User: What surface does the binder cover on this target, the flagellar protein FliT from Larsenimonas?
Target sequence: MNANVTPRACYQALHKTTEALLSAAREGRFEELTERQQAYQRAFDRVAAIDTALGEADKQFEGKDELIRDVLAMNSELTRLIKEARTSLDKDTAGQQRTDKARLAYLSQSS
Starting antibody Fv: VH: EVQLLESGGGLVQPGGSLRLSCAASGFTPGIIVMSWVRQAPGKGLEWVSAIVEFSGLRYYADSVKGRFTISRDNSKNTLYLQMNSLRAEDTAVYYCAKEDLFNTYWGQGTLVTVSS VL: DIQMTQSPSSLSASVGDRVTITCRASQSISKELNWYQQKPGKAPKLLIYAASSLESGVPSRFSGSGSGTDFTLTISSLQPEDFATYYCQQYRYPPYLTFGQGTKVEIK

Predicted structure:
């Protein structure tokens, strides 16, 4: 078993990738969103895999609930920012703006 | 596409018990929150309980605390609400709701009637 | 636990009227507020997210405003299909699905 593959490490990676996605959205760096969403998805897949593989006691660690609440709060703000950005970009026809609109639409439909 | 289907409602006497189920289908990436929301006849929407996926965080409205238990079976992708010590005021349509990164999804509801 | 308070609880209006519904949160929720429309026998339908942004397919006569604790839903010219019950809902703090009491808009 890889010593670096723990529930804490998987959840911390999810938190970090969520922060990175939110940071890009806050700063309007839409060219980064696809890559950062992919990193988020990989981190989530690891969380789901380790959660399935472990018994209930082995999934727990100090600070897990707070970490998940942080992720949920970041998701809420990220959703708002992405939806607002899509609305703003609908008004613009510049080439770079159309590319950013496509990236935001992709993210909104990734469910 | 995400779809939610509630079941387990019915007629029960005061003091009785029921277990509601919400079967979820479709892909939902990321950490999710699943909830029960009820609506008494002619009344507004009242949040009842929520569970946060992967964490064991569970929340209950004061009106049901100690009597209702929310749980989830990840292997069946199913949300449950165990309702004990039922009262007439618990009579309502019970909706299952699922929140992901971008969307909130609602089921169609299941009716619980608590009557003598 | 956050409380959401709507006003009024009901109102009667005619087609063409301007309708205003308010919602107050017991603590700041920034702009993390939704407005839902519900017709009898149906699940709630999202109208406004993030306090002021229209959901896809929602008519432009619906608008939302506010931030912090005080929020408003406005229907600029009421149509026959708008007679329904309207709910505000916050999603900043657990349990994330906290609703106001609802406002029933009835035909006069």
């Amino acid at each position: 078993m890889n010593a670096n593959v723990t529930p804490r490490a998987c959840y911390q990676a999810l938190h970090k990738t969520t922060e990175a996605l939110l940071s890009a959205a806050r700063e309007g760096r839409f060219e980064e969103l696809t890559e950062r969403q992919q990193a988020y998805q990989r981190a989530f897949d690891r969380v789901a895999a380790i959660d399935t593989a472990l018994g209930e006691a082995d999934k727990q660690f100090e600070g897990k609930d707070e970490l998940i609440r942080d992720v949920l709060a970041m998701n809420s703000e990220l959703t708002r920012l992405i939806k607002e950005a899509r609305t703003s970009l609908d008004k613009d026809t510049a080439g770079q703006q159309r590319t950013d609109k496509a990236r935001l639409a992709y993210l909104s439909q990734s469910s | 596409e995400v779809q939610l289907l509630e079941s387990g409602g019915g007629l029960v006497q005061p003091g009785g018990s029921l277990r509601l189920s919400c079967a979820a289908s479709g892909f939902t990436p990321g950490i999710i929150v699943m909830s029960w929301v009820r609506q008494a006849p002619g009344k507004g929407l009242e949040w009842v309980s929520a569970i946060v996926e992967f964490s064991g965080l569970r929340y209950y409205a004061d009106s049901v605390k100690g009597r209702f238990t929310i749980s989830r079976d990840n292997s069946k992708n199913t949300l449950y609400l165990q309702m004990n010590s039922l009262r007439a005021e618990d009579t309502a349509v019970y909706y299952c709701a699922k929140e992901d990164l971008f969307n909130t999804y609602w089921g169609q509801g299941t009716l619980v009637t608590v009557s003598s | 636990d956050i409380q959401m308070t709507q006003s009024p609880s009901s109102l009667s209006a005619s087609v063409g009227d301007r309708v205003t519904i308010t919602c107050r949160a017991s603590q700041s929720i920034s702009k993390e507020l939704n407005w839902y429309q519900q017709k009898p026998g149906k699940a709630p339908k999202l109208l406004i997210y993030a306090a002021s942004s229209l959901e896809s397919g929602v008519p432009s006569r619906f608008s939302g405003s506010g931030s912090g604790t005080d929020f408003t839903l406005t229907i600029s010219s009421l149509q026959p299909e708008d007679f329904a019950t309207y709910y505000c809902q916050q999603y900043r703090y657990p349990p994330y699905l906290t609703f106001g009491q609802g406002t029933k808009v009835e035909i006069k």

Reply: A largely helical one, mixing hydrophobic, polar and charged side chains. All structures and binding changes here are computed, not measured in the lab. Numbering is sequential along each chain; antibody residues are marked VH or VL, and the rest are the target's.

User: Evaluate VH phenylalanine 102 to isoleucine: better binder, worse, or equivalent?

Reply: Predicted equivalent. Neither the start nor this CDR-H3 candidate docks convincingly, so there are no reliable contacts to compare. The start remains the running best.

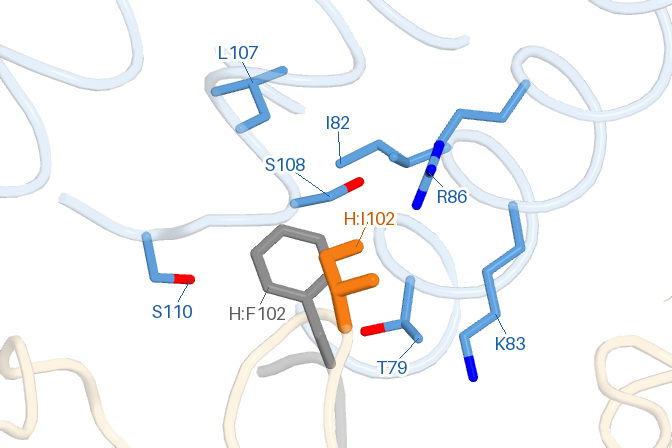
VH phenylalanine 102 to isoleucine with Ile82 and Lys83; old side chains are gray, new ones orange and target residues blue. These views use one predicted model apiece and draw its polar contacts as dashes; a bond that most other predictions lack is treated as absent in the text.

User: Does VH serine 55 to glutamate retain less affinity than the running best?

Reply: Yes, it is predicted to retain less. The mutation puts a longer, charged side chain in CDR-H2, but without a settled pose the cause is unclear.

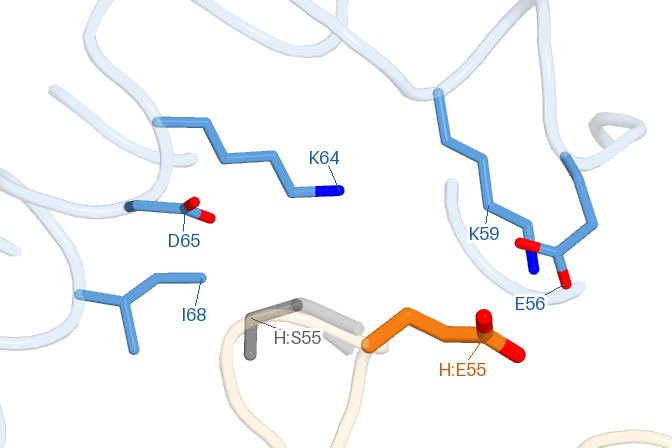
VH serine 55 to glutamate, with Asp65 and Ile68.

User: State whether VH phenylalanine 54 to serine is favourable for binding.

Reply: Unfavourable, as modelled. Placement is still uncertain, though losing an aromatic ring from CDR-H2 may remove useful hydrophobic surface.

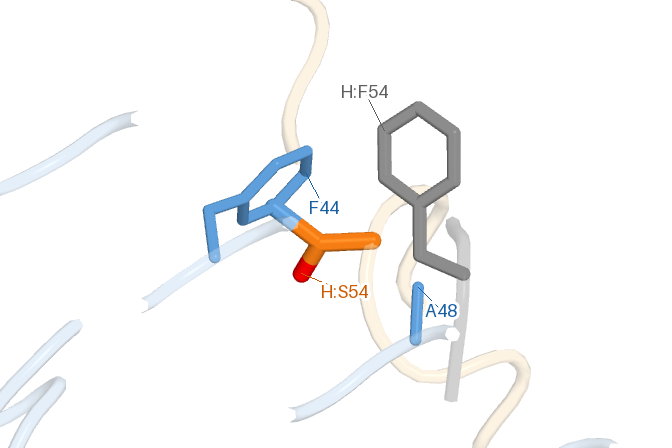
VH phenylalanine 54 to serine, with Phe44 and Ala48, the old binder overlaid on the new pose.

User: Tell me what VH phenylalanine 102 to leucine does to affinity.

Reply: It leaves predicted affinity about unchanged. Like isoleucine, leucine yields no dependable pose, so the start stays.

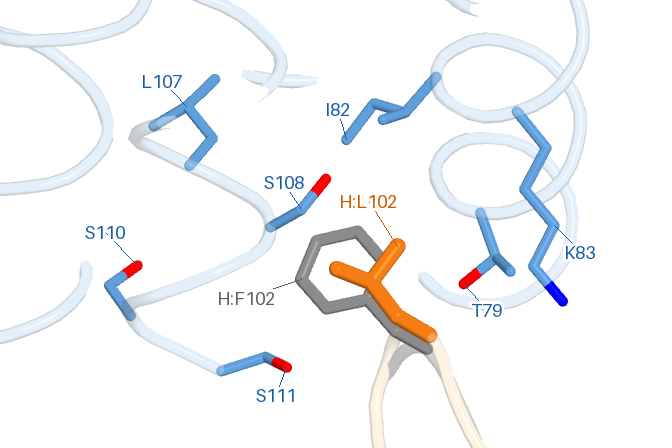
VH phenylalanine 102 to leucine, with Ile82 and Lys83.

User: I only have budget for improvements. Does VH leucine 57 to serine qualify?

Reply: It qualifies; predicted binding goes up, and this becomes the running best. A defined pose emerges, although VH Ser57 only grazes Ile68. Perhaps shedding leucine's bulk lets CDR-H2 settle against the target.

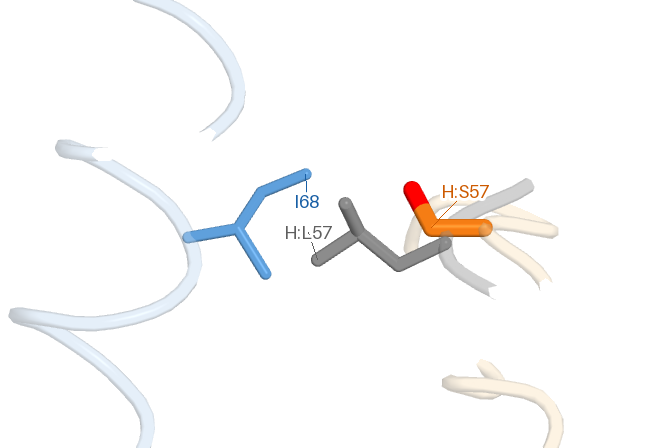
VH leucine 57 to serine, with Ile68, the old binder overlaid on the new pose.

User: Is VH phenylalanine 54 to tyrosine likely to be harmful?

Reply: Yes, the predicted harm is large. VH Phe54 nestles among Tyr11, Leu14, Phe44, Val47, Ile68, Val71 and Leu72; with tyrosine, the pose becomes unreliable. This hydrophobic pocket probably cannot accommodate an added hydroxyl, and serine's earlier result suggests it needs filling.

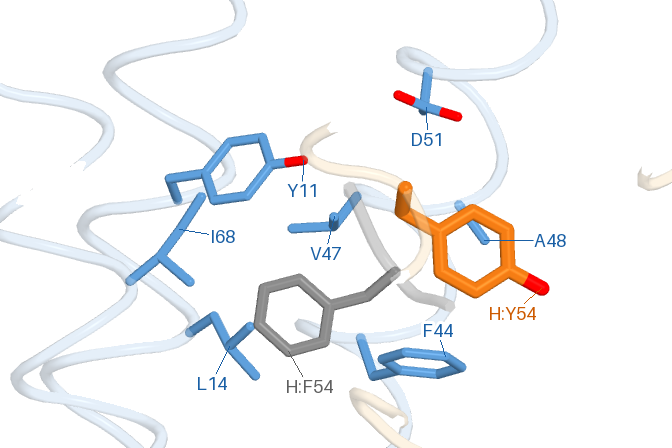
VH phenylalanine 54 to tyrosine, with Tyr11, Leu14, Phe44 and Val47.

User: Evaluate VH valine 52 to phenylalanine.

Reply: A far worse binder, as predicted. The CDR-H2 valine rests against Leu72, whereas the candidate has no clear docking. The ring is probably too big for that space.

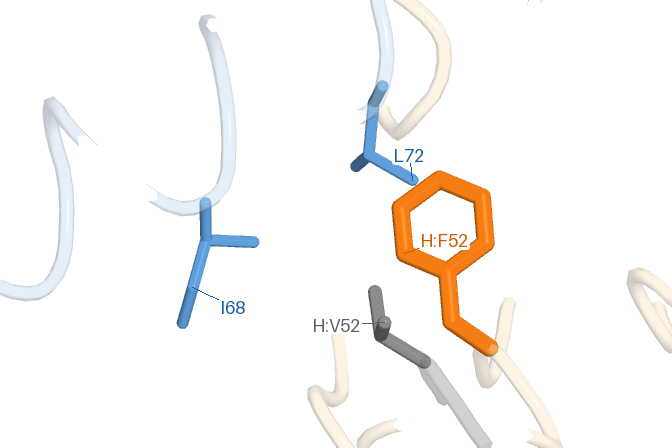
VH valine 52 to phenylalanine, with Ile68 and Leu72, overlaid on the earlier pose.

User: Does VL lysine 31 to tryptophan retain less affinity?

Reply: Yes, less is expected. The CDR-L1 lysine lies along Arg80, while tryptophan finds no lasting contact. Neighbouring VL Glu32 also loses its Arg80 salt bridge and its packing on Ser76 and Arg80. A new bridge from VL Glu55 to Lys83 apparently cannot compensate.

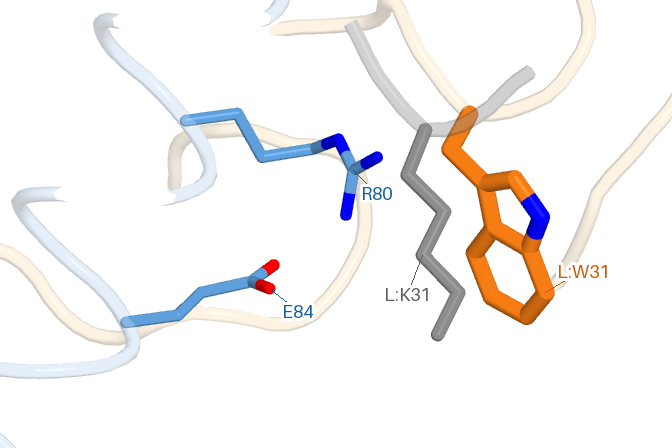
VL lysine 31 to tryptophan, with Arg80 and Glu84.

User: Is VL tyrosine 96 to glutamate favourable or unfavourable?

Reply: Predicted favourable, and it is carried forward. The CDR-L3 tyrosine hardly reaches Arg69, but glutamate forms a salt bridge with it, a plausible source of the gain. VH Val52 also picks up Ile68, VH Tyr59 meets Arg69 and VL Pro94 meets Ala73, while VL Ala50 loses Glu84.

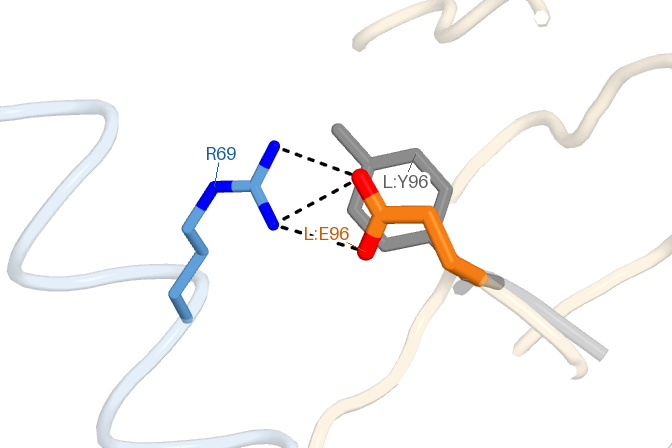
VL tyrosine 96 to glutamate, with Arg69.

User: What does VH serine 55 to lysine do to affinity?

Reply: It sharply lowers predicted affinity. Serine tucks against Tyr11 and Ile68; lysine leaves the pose unresolved. Since glutamate also hurts, this spot probably suits a small, uncharged residue.

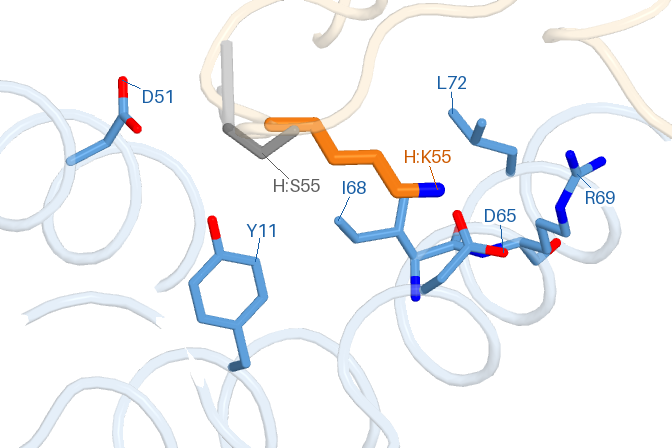
VH serine 55 to lysine, with Tyr11 and Ile68, overlaid on the earlier pose.

User: Do VH serine 55 to arginine, VH phenylalanine 102 to tyrosine and VL alanine 50 to glutamine together merit my budget?

Reply: They don't; modelled binding falls steeply. Originally, VH Ser55 touches Tyr11 and Ile68, VH Phe102 touches Ile82 and Leu107, and VL Ala50 touches Arg80. The candidate has no trustworthy pose. Arginine is a suspect, given the other charged replacements, but it isn't isolated.

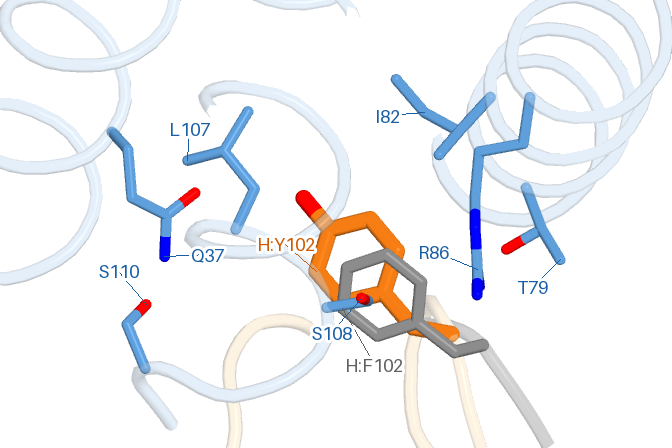
VH phenylalanine 102 to tyrosine, with Ile82 and Leu107.

User: Is VH valine 52 to alanine likely to harm binding?

Reply: Yes, severely, by prediction. Valine packs against Ile68 and Leu72, which alanine only brushes. The salt bridge from VL Glu96 to Arg69 also goes, though VH Glu53 gains Phe44. With both larger and smaller residues faring badly, valine seems the size that fits.

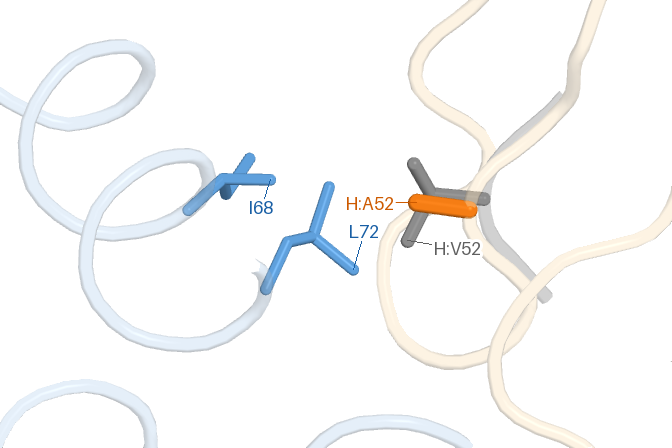
VH valine 52 to alanine, with Ile68 and Leu72.

User: Evaluate VH leucine 101 to threonine with VL glutamate 32 to aspartate and VL tyrosine 49 to glutamate.

Reply: A worse predicted binder. In CDR-H3, threonine keeps the backbone hydrogen bond to Thr79 but loses leucine's packing on Asn75 and Leu78. VL Asp32 bridges to Arg80, where the running best's glutamate lacks a steady contact, and VL Glu49 adds a salt bridge to the existing Lys83 packing. Elsewhere, changes are mixed, including VH Phe54 losing Val71. Lost packing may outweigh the new charge pairs, but the mutations can't be separated.

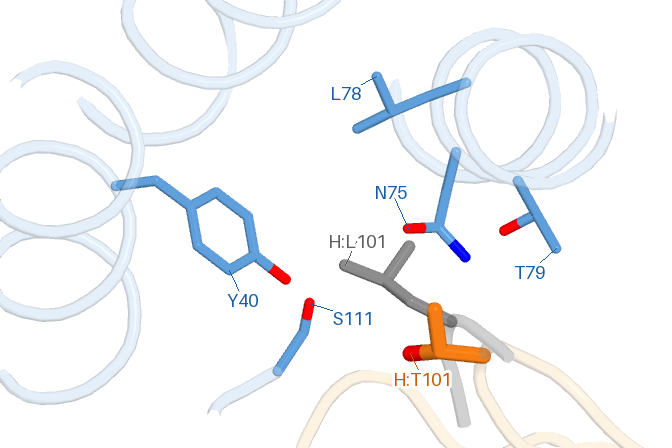
VH leucine 101 to threonine, with Asn75, Leu78 and Thr79.

User: Does combining VH valine 52 to tyrosine, VH tyrosine 105 to leucine and VL glutamate 32 to aspartate retain less affinity?

Reply: Yes, far less is predicted, and the docking becomes uncertain. Of the three original residues, only VH Val52 holds the target steadily, at Ile68 and Leu72. Crowding there would match the phenylalanine result, though the other mutations may contribute.

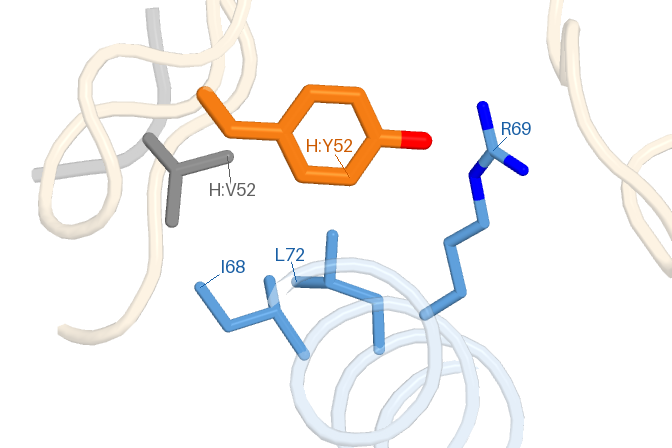
VH valine 52 to tyrosine, with Ile68 and Leu72.

User: State whether VH glutamate 99 to lysine, VH phenylalanine 102 to isoleucine and VL serine 53 to isoleucine are favourable together.

Reply: Favourable in the prediction; all three join the running best. VH Lys99 hydrogen-bonds to Thr79, and VL Ile53 in CDR-L2 packs against Glu84 and Thr87, both from previously unengaged positions. VH Ile102 keeps Ile82, gives up Leu107 and adds a backbone hydrogen bond to Lys83. VH Leu101 also reaches Ile82. Broader coverage of this helix may explain the gain, but no single mutation earns the credit.

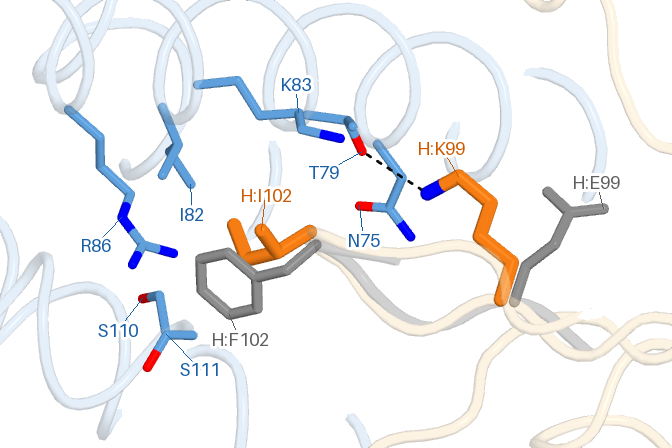
VH phenylalanine 102 to isoleucine and glutamate 99 to lysine, with Thr79, Ile82 and Lys83.

User: Tell me what VL tyrosine 49 to arginine does to affinity.

Reply: It greatly lowers computed affinity. This framework tyrosine lies against Lys83, and with arginine the pose is no longer credible. Trading an aromatic face for a positive charge beside lysine plausibly causes repulsion.

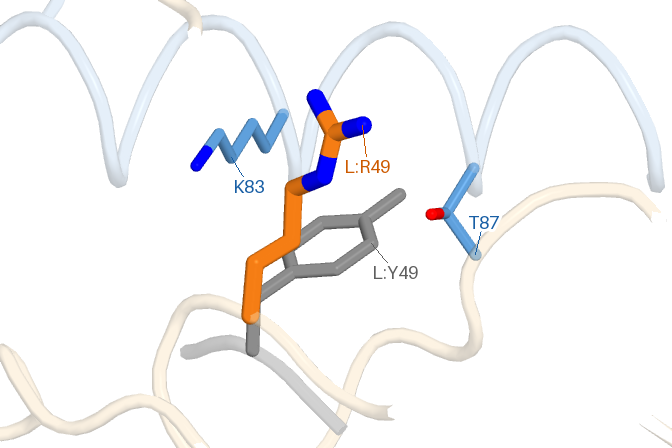
VL tyrosine 49 to arginine, with Lys83 and Thr87.

User: Does VH tyrosine 59 to aspartate qualify for my budget?

Reply: It doesn't; predicted binding drops heavily. The CDR-H2 tyrosine hydrogen-bonds to Asp65 and leans on Arg69. Aspartate does neither, probably being too short and like-charged with Asp65. The pose shifts, separating VH Val52 from Ile68, VH Lys99 from Thr79 and VL Pro95 from Leu72.

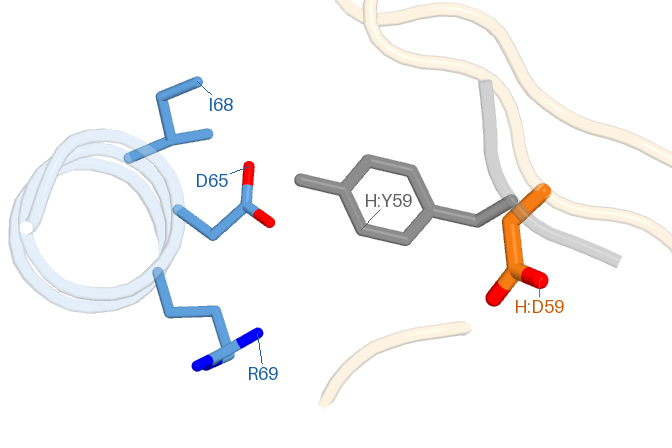
VH tyrosine 59 to aspartate, with Asp65 and Arg69.

User: Are VH isoleucine 32 to leucine, VH serine 57 to glycine and VL tyrosine 49 to aspartate likely to be harmful together?

Reply: Yes, likely harmful to modelled binding. VH Leu32 in CDR-H1 keeps Asn75 and adds Phe44, glycine loses serine's light touch on Ile68, and VL Asp49 keeps the Lys83 packing while adding a salt bridge. VH Ile102 gains Ser108 and VL Tyr91 gains Thr79, but VL Pro95 loses Leu72. These contacts don't readily explain the decline.

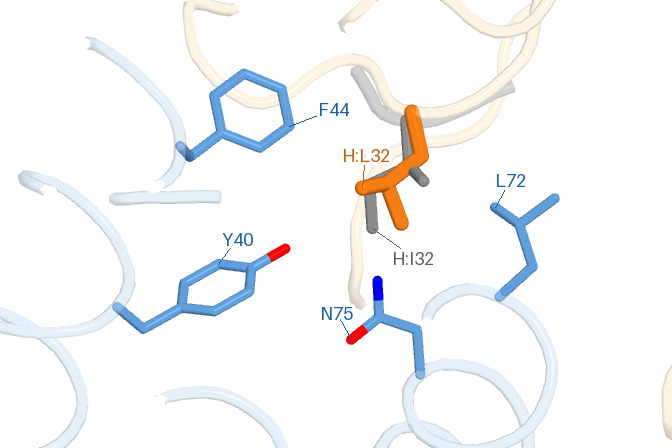
VH isoleucine 32 to leucine, with Phe44 and Asn75.

User: Which design is best overall?

Reply: The one carrying VH leucine 57 to serine, glutamate 99 to lysine and phenylalanine 102 to isoleucine, plus VL serine 53 to isoleucine and tyrosine 96 to glutamate. It is predicted to bind far better than the start, with a confidently modelled interface.
Final sequence: VH: EVQLLESGGGLVQPGGSLRLSCAASGFTPGIIVMSWVRQAPGKGLEWVSAIVEFSGSRYYADSVKGRFTISRDNSKNTLYLQMNSLRAEDTAVYYCAKKDLINTYWGQGTLVTVSS VL: DIQMTQSPSSLSASVGDRVTITCRASQSISKELNWYQQKPGKAPKLLIYAASILESGVPSRFSGSGSGTDFTLTISSLQPEDFATYYCQQYRYPPELTFGQGTKVEIK

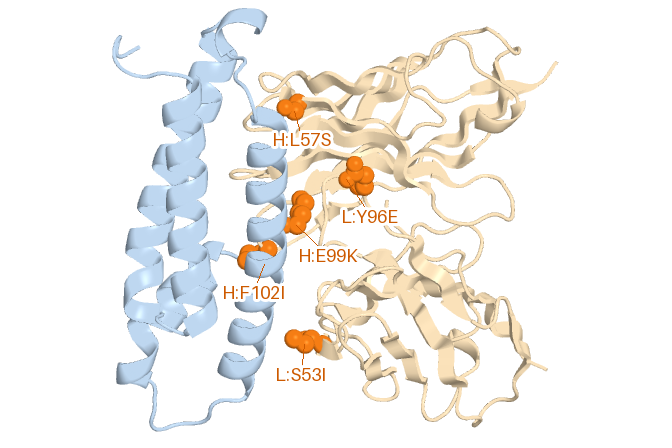
The final complex, with the target pale blue, the binder pale orange and side chains differing from the start as orange spheres.

User: What does this target want from a binder?

Reply: The predictions favour a closely fitted CDR-H2: VH Phe54 in the hydrophobic pocket, VH Val52 against Ile68 and Leu72, small serines at VH 55 and 57, and VH Tyr59 reaching Asp65 and Arg69. They also favour an acid at VL 96 opposite Arg69.

Further along, the favoured design covers Leu78 and Ile82 with aliphatic VH Leu101 and Ile102, and meets Thr79 with VH Lys99 and Thr87 with VL Ile53, though these are supported only in combination. VL Lys31 and Glu32 engage Arg80, and VL Tyr49 covers Lys83.

The predictions argue against polar replacements at VH 54, resizing VH 52, charge at VH 55, aspartate at VH 59, tryptophan at VL 31 and arginine at VL 49. Extra salt bridges are no guarantee: both combinations placing an acid at VL 49 gain one yet are predicted to bind worse.